# Mutating a minibinder against a ribosomal subunit interface protein

The target is a ribosomal subunit interface protein from Candidatus Woesebacteria, possibly a single domain of it.

Target sequence: MKIDIKTKDLEITEYIQKLVQKKLVSKIDRVTKNLTDDEKKATLRLKKRSRWGFRVNLSMWLPGKHHIFSEEIHKDLQSALVNLREEVISQIKEYKEKHNK

Starting minibinder: DEEEEDDEESYRFLLRIARKIRRRARQGDDRAHVVQSIRNALDFAQRVYRKIGKRNRRIQRLLRRLIRFLERLLRRNQ

Computed backbone of the complex, before any changes:
Amino acid sequence: MKIDIKTKDLEITEYIQKLVQKKLVSKIDRVTKNLTDDEKKATLRLKKRSRWGFRVNLSMWLPGKHHIFSEEIHKDLQSALVNLREEVISQIKEYKEKHNK
Amino acid sequence: DEEEEDDEESYRFLLRIARKIRRRARQGDDRAHVVQSIRNALDFAQRVYRKIGKRNRRIQRLLRRLIRFLERLLRRNQ
């Protein structure tokens, strides 16, 4: 997929890039194997909150201009990404049901 | 405080989403996908509205207006 990662109060390290790839991108690609990277474009926003934890959100587009979005707050970044992934995959499965009826 | 900032950020994210969906609906995109996107946005907006509740009446009012907008957009595209 094509993903644009934007951050606030958080430096994009190699660890964070690998974490996003492993916990989010690869799992989304697995359920969207029939789509090209141009057909699954997303913006992921990561923010370190001032007192504790992280806010993450995703805006993603699928063919037919179908819009998928989710937002999570969690004390650790990995858990925030996993929770975000589960909501996004749920919405992708609904999208696929409407196409493959 | 941080809770207010969180509530504002959630509202702004939703507003950005709603505007993108409206733009796509006006472009005559696949109606079934547009309708599902509106329903997903409404579901998310309702969850945020319940989470915020009465602790932030300003954002609560903004969310009510956004939800009504999405409901109108849904009716136009069904």

All structures and binding changes here are computed predictions, with nothing measured in the lab.

## Glutamine 36 to leucine

Gln36 sits in the binder's second helix, with unknown contacts because the starting design cannot be placed reliably on the target. Is leucine here predicted to be beneficial, detrimental or neutral?

Beneficial. Leu36 packs against the target's His66 and Glu94, probably offering a nonpolar surface that suits the histidine ring and the glutamate's carbon stem. This variant becomes the template, the best design so far, on which the next variant is built and against which it is judged.

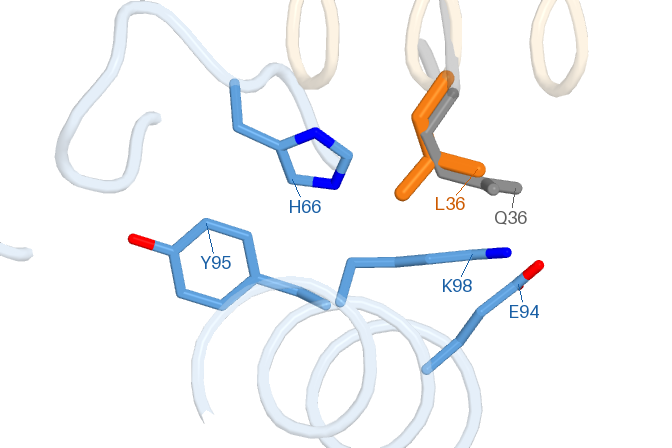
Glutamine 36 (old, gray) to leucine (new, orange), with the target's His66, Glu94, Tyr95 and Lys98 in blue. Each close-up shows one of several predicted models, with close polar atoms joined by dashes; a bond that most other predictions lack is treated as absent in the text.

## Phenylalanine 44 to serine

The binder's Phe44, in helix 2, rests on the target's Phe69 and Glu71. Would serine leave it binding any differently from the template?

Yes, more weakly in the prediction, and no dependable pose remains. A small polar side chain presumably cannot replace an aromatic ring lying against another ring. Phe44 stays.

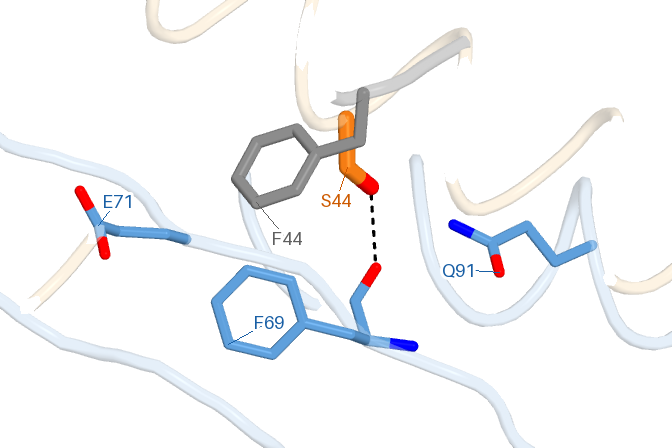
Phenylalanine 44 to serine, with the target's Phe69, Glu71 and Gln91.

## Serine 37 to glutamine and lysine 51 to arginine

In binder helix 2, Ser37 hydrogen-bonds to the target's His66 and the backbone of His67, and also packs against His67. Lys51 has no lasting partner. Before this variant is ordered, should we expect binding to suffer?

No, it is predicted to improve. Gln37 keeps the backbone bond and packs on His66, while the binder's Arg51 forms a salt bridge with the target's Glu71 and leans on Ile73. The binder's acidic N-terminus also rearranges its contacts. Longer reach may help at both positions, but this variant cannot divide the credit. Both mutations enter the template.

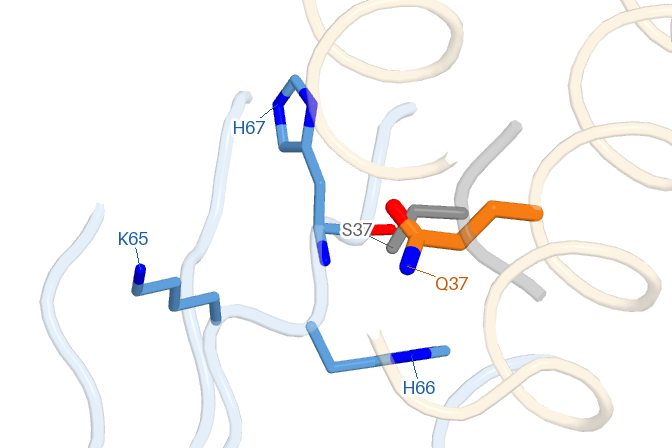
Serine 37 to glutamine, with the target's Lys65, His66 and His67.

## Isoleucine 17 to leucine

Ile17, in binder helix 1, packs against the target's Phe69. Is leucine likely to make the binder stickier?

No, it is predicted to be less sticky. Leu17 touches both His67 and Phe69, but the binder's Ala41 loses Phe69, and its Arg39 comes near the target's similarly charged Lys98. Isoleucine's shape may let the helices settle better around Phe69. The template is unchanged.

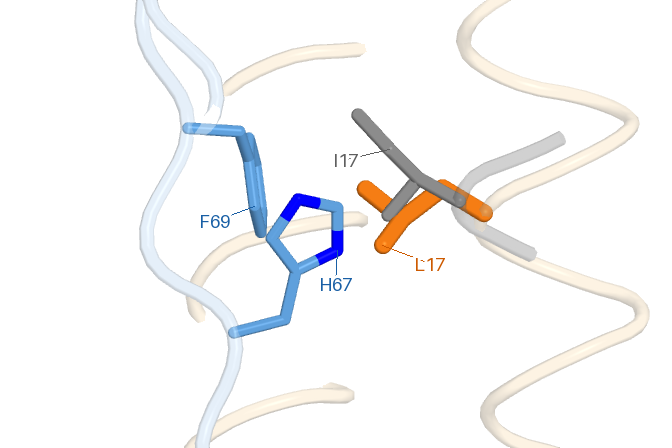
Isoleucine 17 to leucine, with the target's His67 and Phe69.

## Leucine 36 to glutamate and glutamine 37 to phenylalanine

The binder's Leu36 packs on the target's His66 and Glu94, while Gln37 touches His66 and bonds to the His67 backbone. Does this pair compute as helpful, harmful or neutral?

Harmful. The pose shifts, with Glu36 hydrogen-bonding to His66 and Phe37 lying against Trp61, His67 and Phe69. The binder's Glu3 and Asp6 lose salt bridges to the target's Arg49 and Lys47. An acid near Glu94 or a bulky ring at 37 could be responsible. Neither mutation is kept.

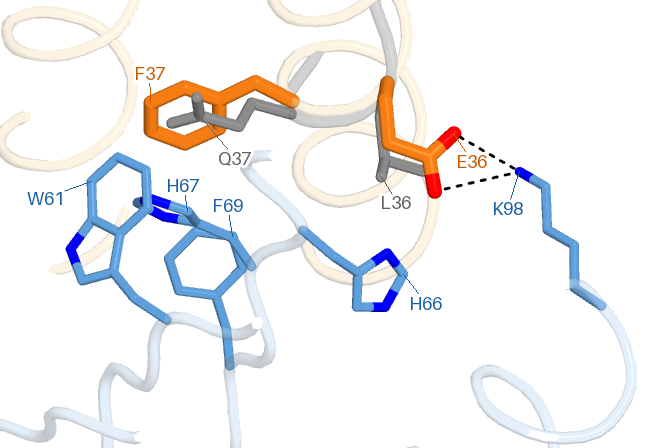
Leucine 36 to glutamate and glutamine 37 to phenylalanine, the old binder laid onto the new pose, with the target's Trp61, His66, His67, Phe69 and Lys98.

## Alanine 41 to histidine and arginine 47 to isoleucine

In binder helix 2, Ala41 sits against the target's Phe69, and Arg47 only grazes Glu87. Would these mutations change how the binder holds the target?

Yes, predicted binding is far weaker, with no trustworthy pose. Crowding at 41, loss of charge at 47, or both could be the cause. The template stands.

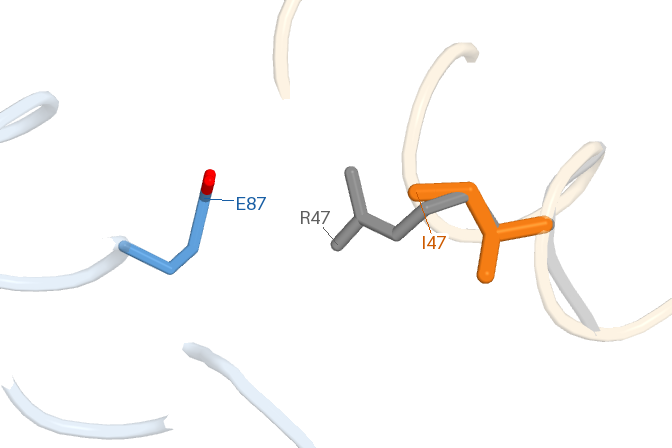
Arginine 47 to isoleucine, the variant laid onto the template's pose, with the target's Glu87.

## Glutamate 9 to aspartate

Glu9, in binder helix 1, forms salt bridges with the target's Lys8 and Arg55. If we order the aspartate variant, do we risk hurting binding?

No, the predicted effect is essentially neutral. The shorter Asp9 loses both bridges and just brushes Arg55. These pairings may be worth little because water competes for exposed charges. The template keeps Glu9.

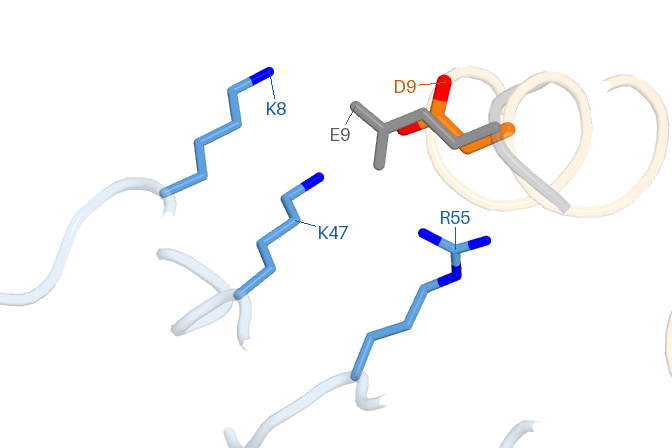
Glutamate 9 to aspartate, with the target's Lys8, Lys47 and Arg55.

## Alanine 41 to histidine

The binder's Ala41 presents only a methyl group to the target's Phe69. Is histidine, on its own, likely to give a stickier binder?

No, the prediction is a less sticky one. His41 still packs on Phe69, but the binder's Asn40 loses that ring and Gln37 loses its bond to the target's His67 backbone. Despite new contacts elsewhere, the larger side chain seems to displace its neighbors. Ala41 remains.

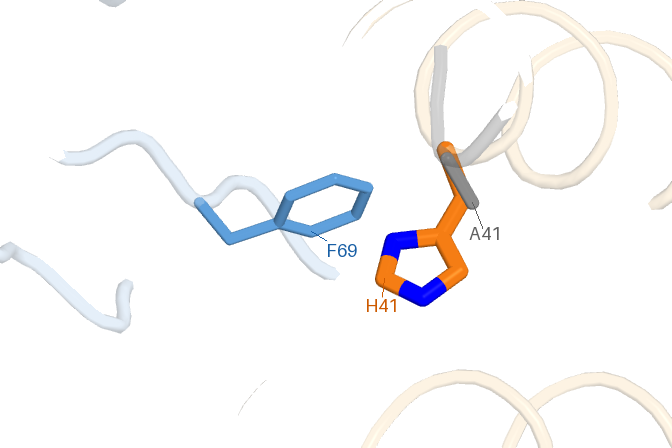
Alanine 41 to histidine, with the target's Phe69.

## Arginine 47 to glutamine

The binder's Arg47 makes only glancing contact with the target's Glu87. Would you expect glutamine to be beneficial, detrimental or neutral?

Strongly detrimental in the prediction, which no longer settles on a pose. So faint a contact does not explain this. One possibility, consistent with the earlier Ile47 variant, is that the positive charge eases repulsion between the binder's Asp43 and the target's Glu87. Arg47 is retained.

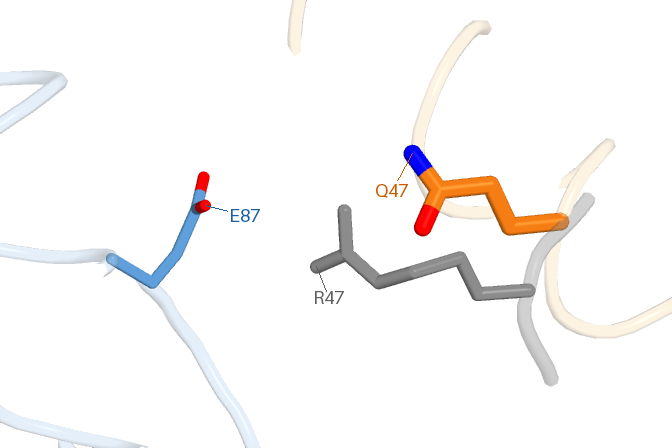
Arginine 47 to glutamine, with the target's Glu87.

## Isoleucine 17 to alanine and arginine 24 to glutamine

In binder helix 1, Ile17 packs on the target's Phe69, and Arg24 hydrogen-bonds to the Lys65 backbone. Would this variant bind any differently from the template?

Yes, it is modelled as binding more weakly. Ala17 and Gln24 preserve those contacts, but the binder's Asn40 slips off Phe69. Reduced bulk at 17 is a plausible cause, though the two effects are not separated here. The pair is dropped.

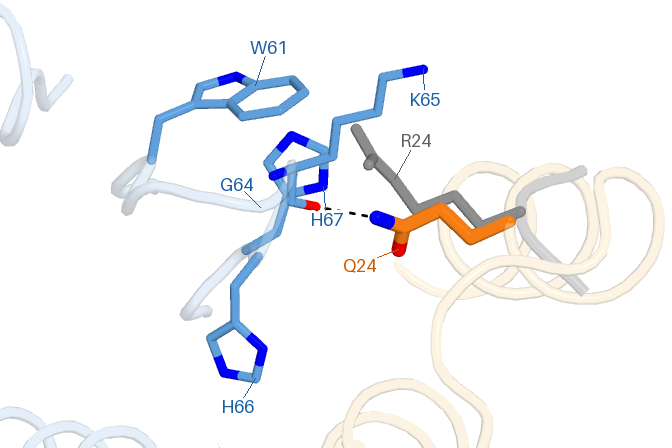
Arginine 24 to glutamine, with the target's Trp61, Gly64, Lys65, His66 and His67.

## Glutamine 37 to glycine and phenylalanine 44 to arginine

The binder's Gln37 engages the target's His66 and the His67 backbone, while Phe44 covers Phe69 and Glu71. Before ordering this pair, should we expect a cost to binding?

Yes, predicted binding suffers severely, and the binder's placement becomes uncertain. Glycine removes a side chain and tends to loosen helices, while arginine replaces an aromatic ring with a charge. Either could do the damage, and neither is carried forward.

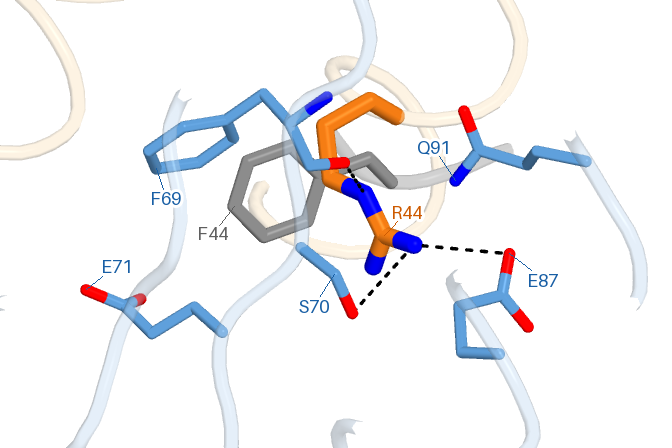
Phenylalanine 44 to arginine, with the target's Phe69, Ser70, Glu71, Glu87 and Gln91.

## Histidine 33 to serine

His33, early in binder helix 2, hydrogen-bonds to the target's His66 and His99 and packs against Tyr95, Lys98 and His99. Is serine likely to make the binder stickier?

Yes, stickier by prediction. Ser33 keeps only the His66 bond, but the binder's Asp30 now bonds to His99 and Gln37 packs on His67. Although helix 1 loses some contacts, the smaller residue may let helix 2 seat more comfortably. Ser33 joins the template.

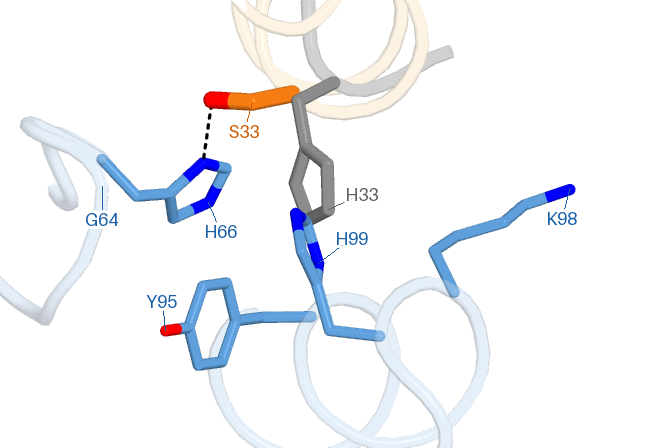
Histidine 33 to serine, with the target's Gly64, His66, Tyr95, Lys98 and His99.

## Leucine 36 to histidine

The binder's Leu36 lies against the target's His66 and Glu94. Is histidine predicted to be a gain, a loss or neither?

A large loss, leaving no reliable pose. Glutamine, glutamate (in a pair) and histidine have all fared worse than leucine, which suggests that this spot prefers a nonpolar side chain. Leu36 stays.

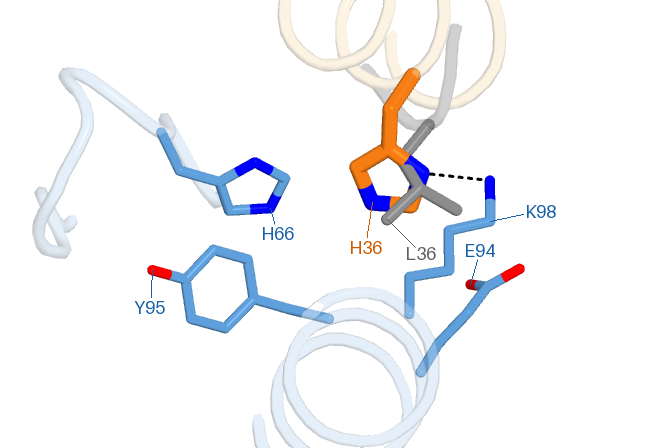
Leucine 36 to histidine, with the target's His66, Glu94, Tyr95 and Lys98.

## Arginine 24 to glutamine

In the current template, the binder's Arg24 bonds to the backbone of the target's Gly64 and packs on Lys65. Would glutamine alone make a difference to binding?

Yes, predicted binding is stronger. Gln24 bonds to the Lys65 backbone, and the binder's Lys20 regains contact with the target's Trp61. A neutral amide may be more welcome than a positive charge beside Lys65. This points to Ala17 as the liability in the earlier pair, although the template has since changed. Gln24 is adopted.

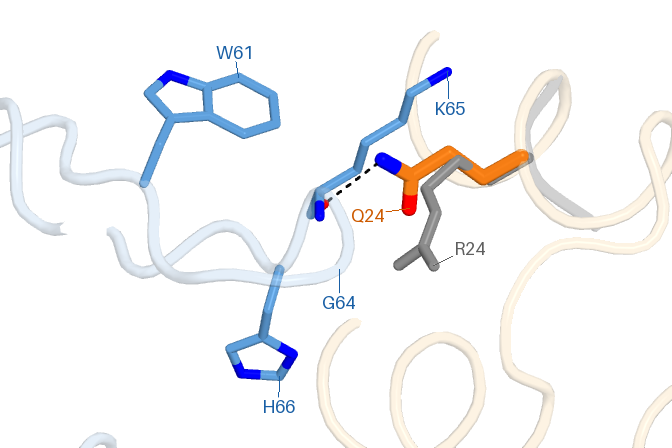
Arginine 24 to glutamine, with the target's Trp61, Gly64, Lys65 and His66.

## Glutamine 37 to serine

The binder's Gln37 now packs on the target's His66 and His67 and bonds to the His67 backbone. Would ordering a return to serine hurt binding?

Yes, badly, according to the prediction. Ser37 keeps the backbone bond but packs on neither histidine, and new contacts from helix 1 do not compensate. Glutamine's value therefore seems to lie in the space it fills. The template keeps it.

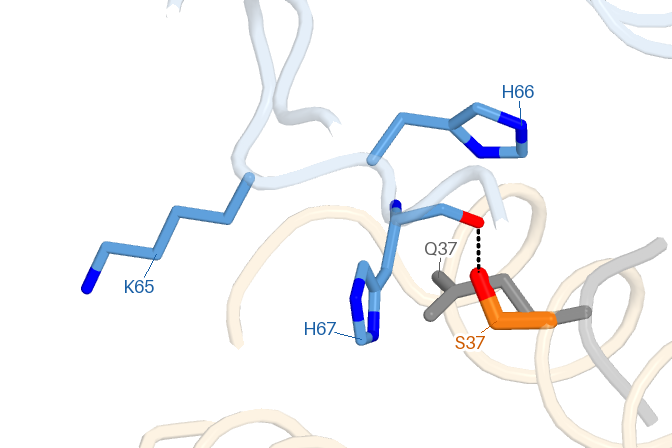
Glutamine 37 to serine, with the target's Lys65, His66 and His67.

## Tyrosine 49 to alanine

Tyr49, in binder helix 2, has no consistent contact with the target. Is alanine likely to make the binder stickier?

No, predicted binding is about the same. Ala49 also stays clear of the target, so the position probably contributes little. The binder's Glu9 loses a salt bridge and Gln37 its backbone bond, at no evident cost. The template is unchanged.

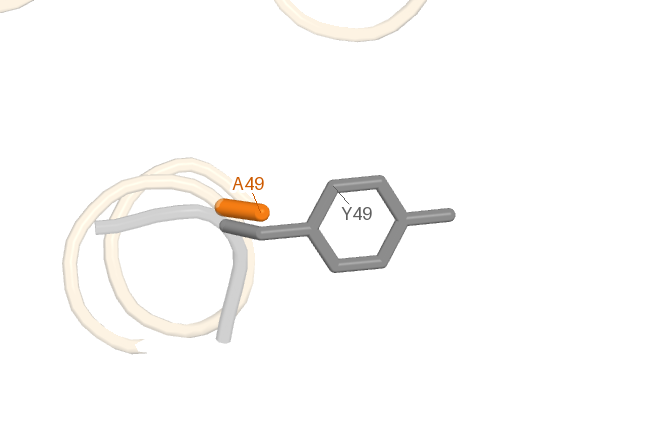
Tyrosine 49 to alanine, with no target residue near enough to draw.

## Lysine 20 to glutamine

Lys20, in binder helix 1, packs on the target's Trp61 and His67 and hydrogen-bonds to His67. Does glutamine compute as beneficial, detrimental or neutral?

Beneficial. Gln20 makes the same contacts, and the binder's Gln37 loses its bond to the His67 backbone, so the contacts do not explain the gain. Burying a neutral amide against these rings may simply cost less than burying a charge. Gln20 enters the template.

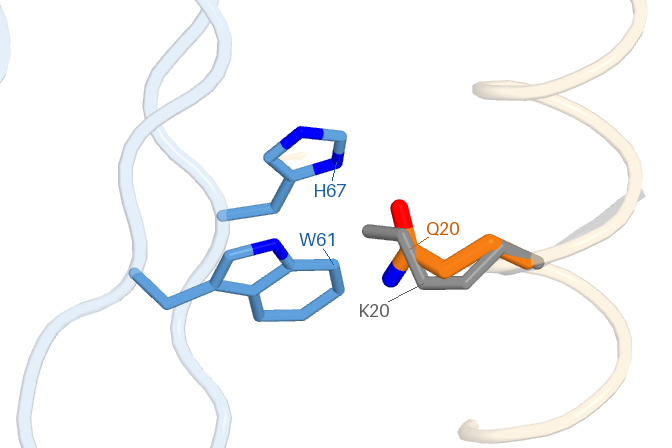
Lysine 20 to glutamine, with the target's Trp61 and His67.

## What the target wants from a binder

The best design overall combines Gln20, Gln24, Ser33, Leu36, Gln37 and Arg51. It has a confidently modelled interface and is predicted to bind far better than the start.

Final minibinder: DEEEEDDEESYRFLLRIARQIRRQARQGDDRASVVLQIRNALDFAQRVYRRIGKRNRRIQRLLRRLIRFLERLLRRNQ

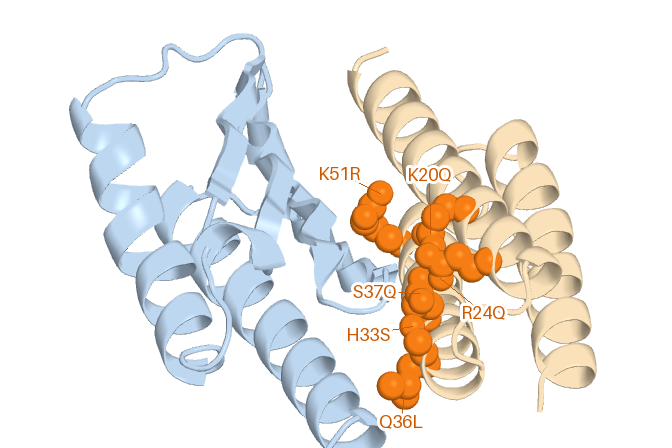
The final complex, with the target pale blue, the binder pale orange and side chains that differ from the start as orange spheres.

The predictions favor a binder that surrounds the target's Phe69 with an aromatic ring at 44, isoleucine at 17 and a small alanine at 41. Against the target's His66, His67 and Glu94, they favor nonpolar Leu36 and a glutamine at 37 long enough to pack, with a small serine nearby at 33. Facing the target's Trp61, Lys65 and His67, neutral amides at 20 and 24 do better than positive charges.

Charge appears useful elsewhere. The binder's Arg47 is worth preserving near the target's Glu87, and its Arg51 pairs with Glu71, though that mutation is never tested alone. The binder's Glu3, Asp6 and Glu9 meet the target's basic Lys47, Arg49 and Arg55. Binder position 9 tolerates aspartate, and position 49 tolerates alanine.

The predictions argue against polar residues at binder position 36, shrinking 37 or 44, enlarging 41, reshaping 17 and neutralizing 47.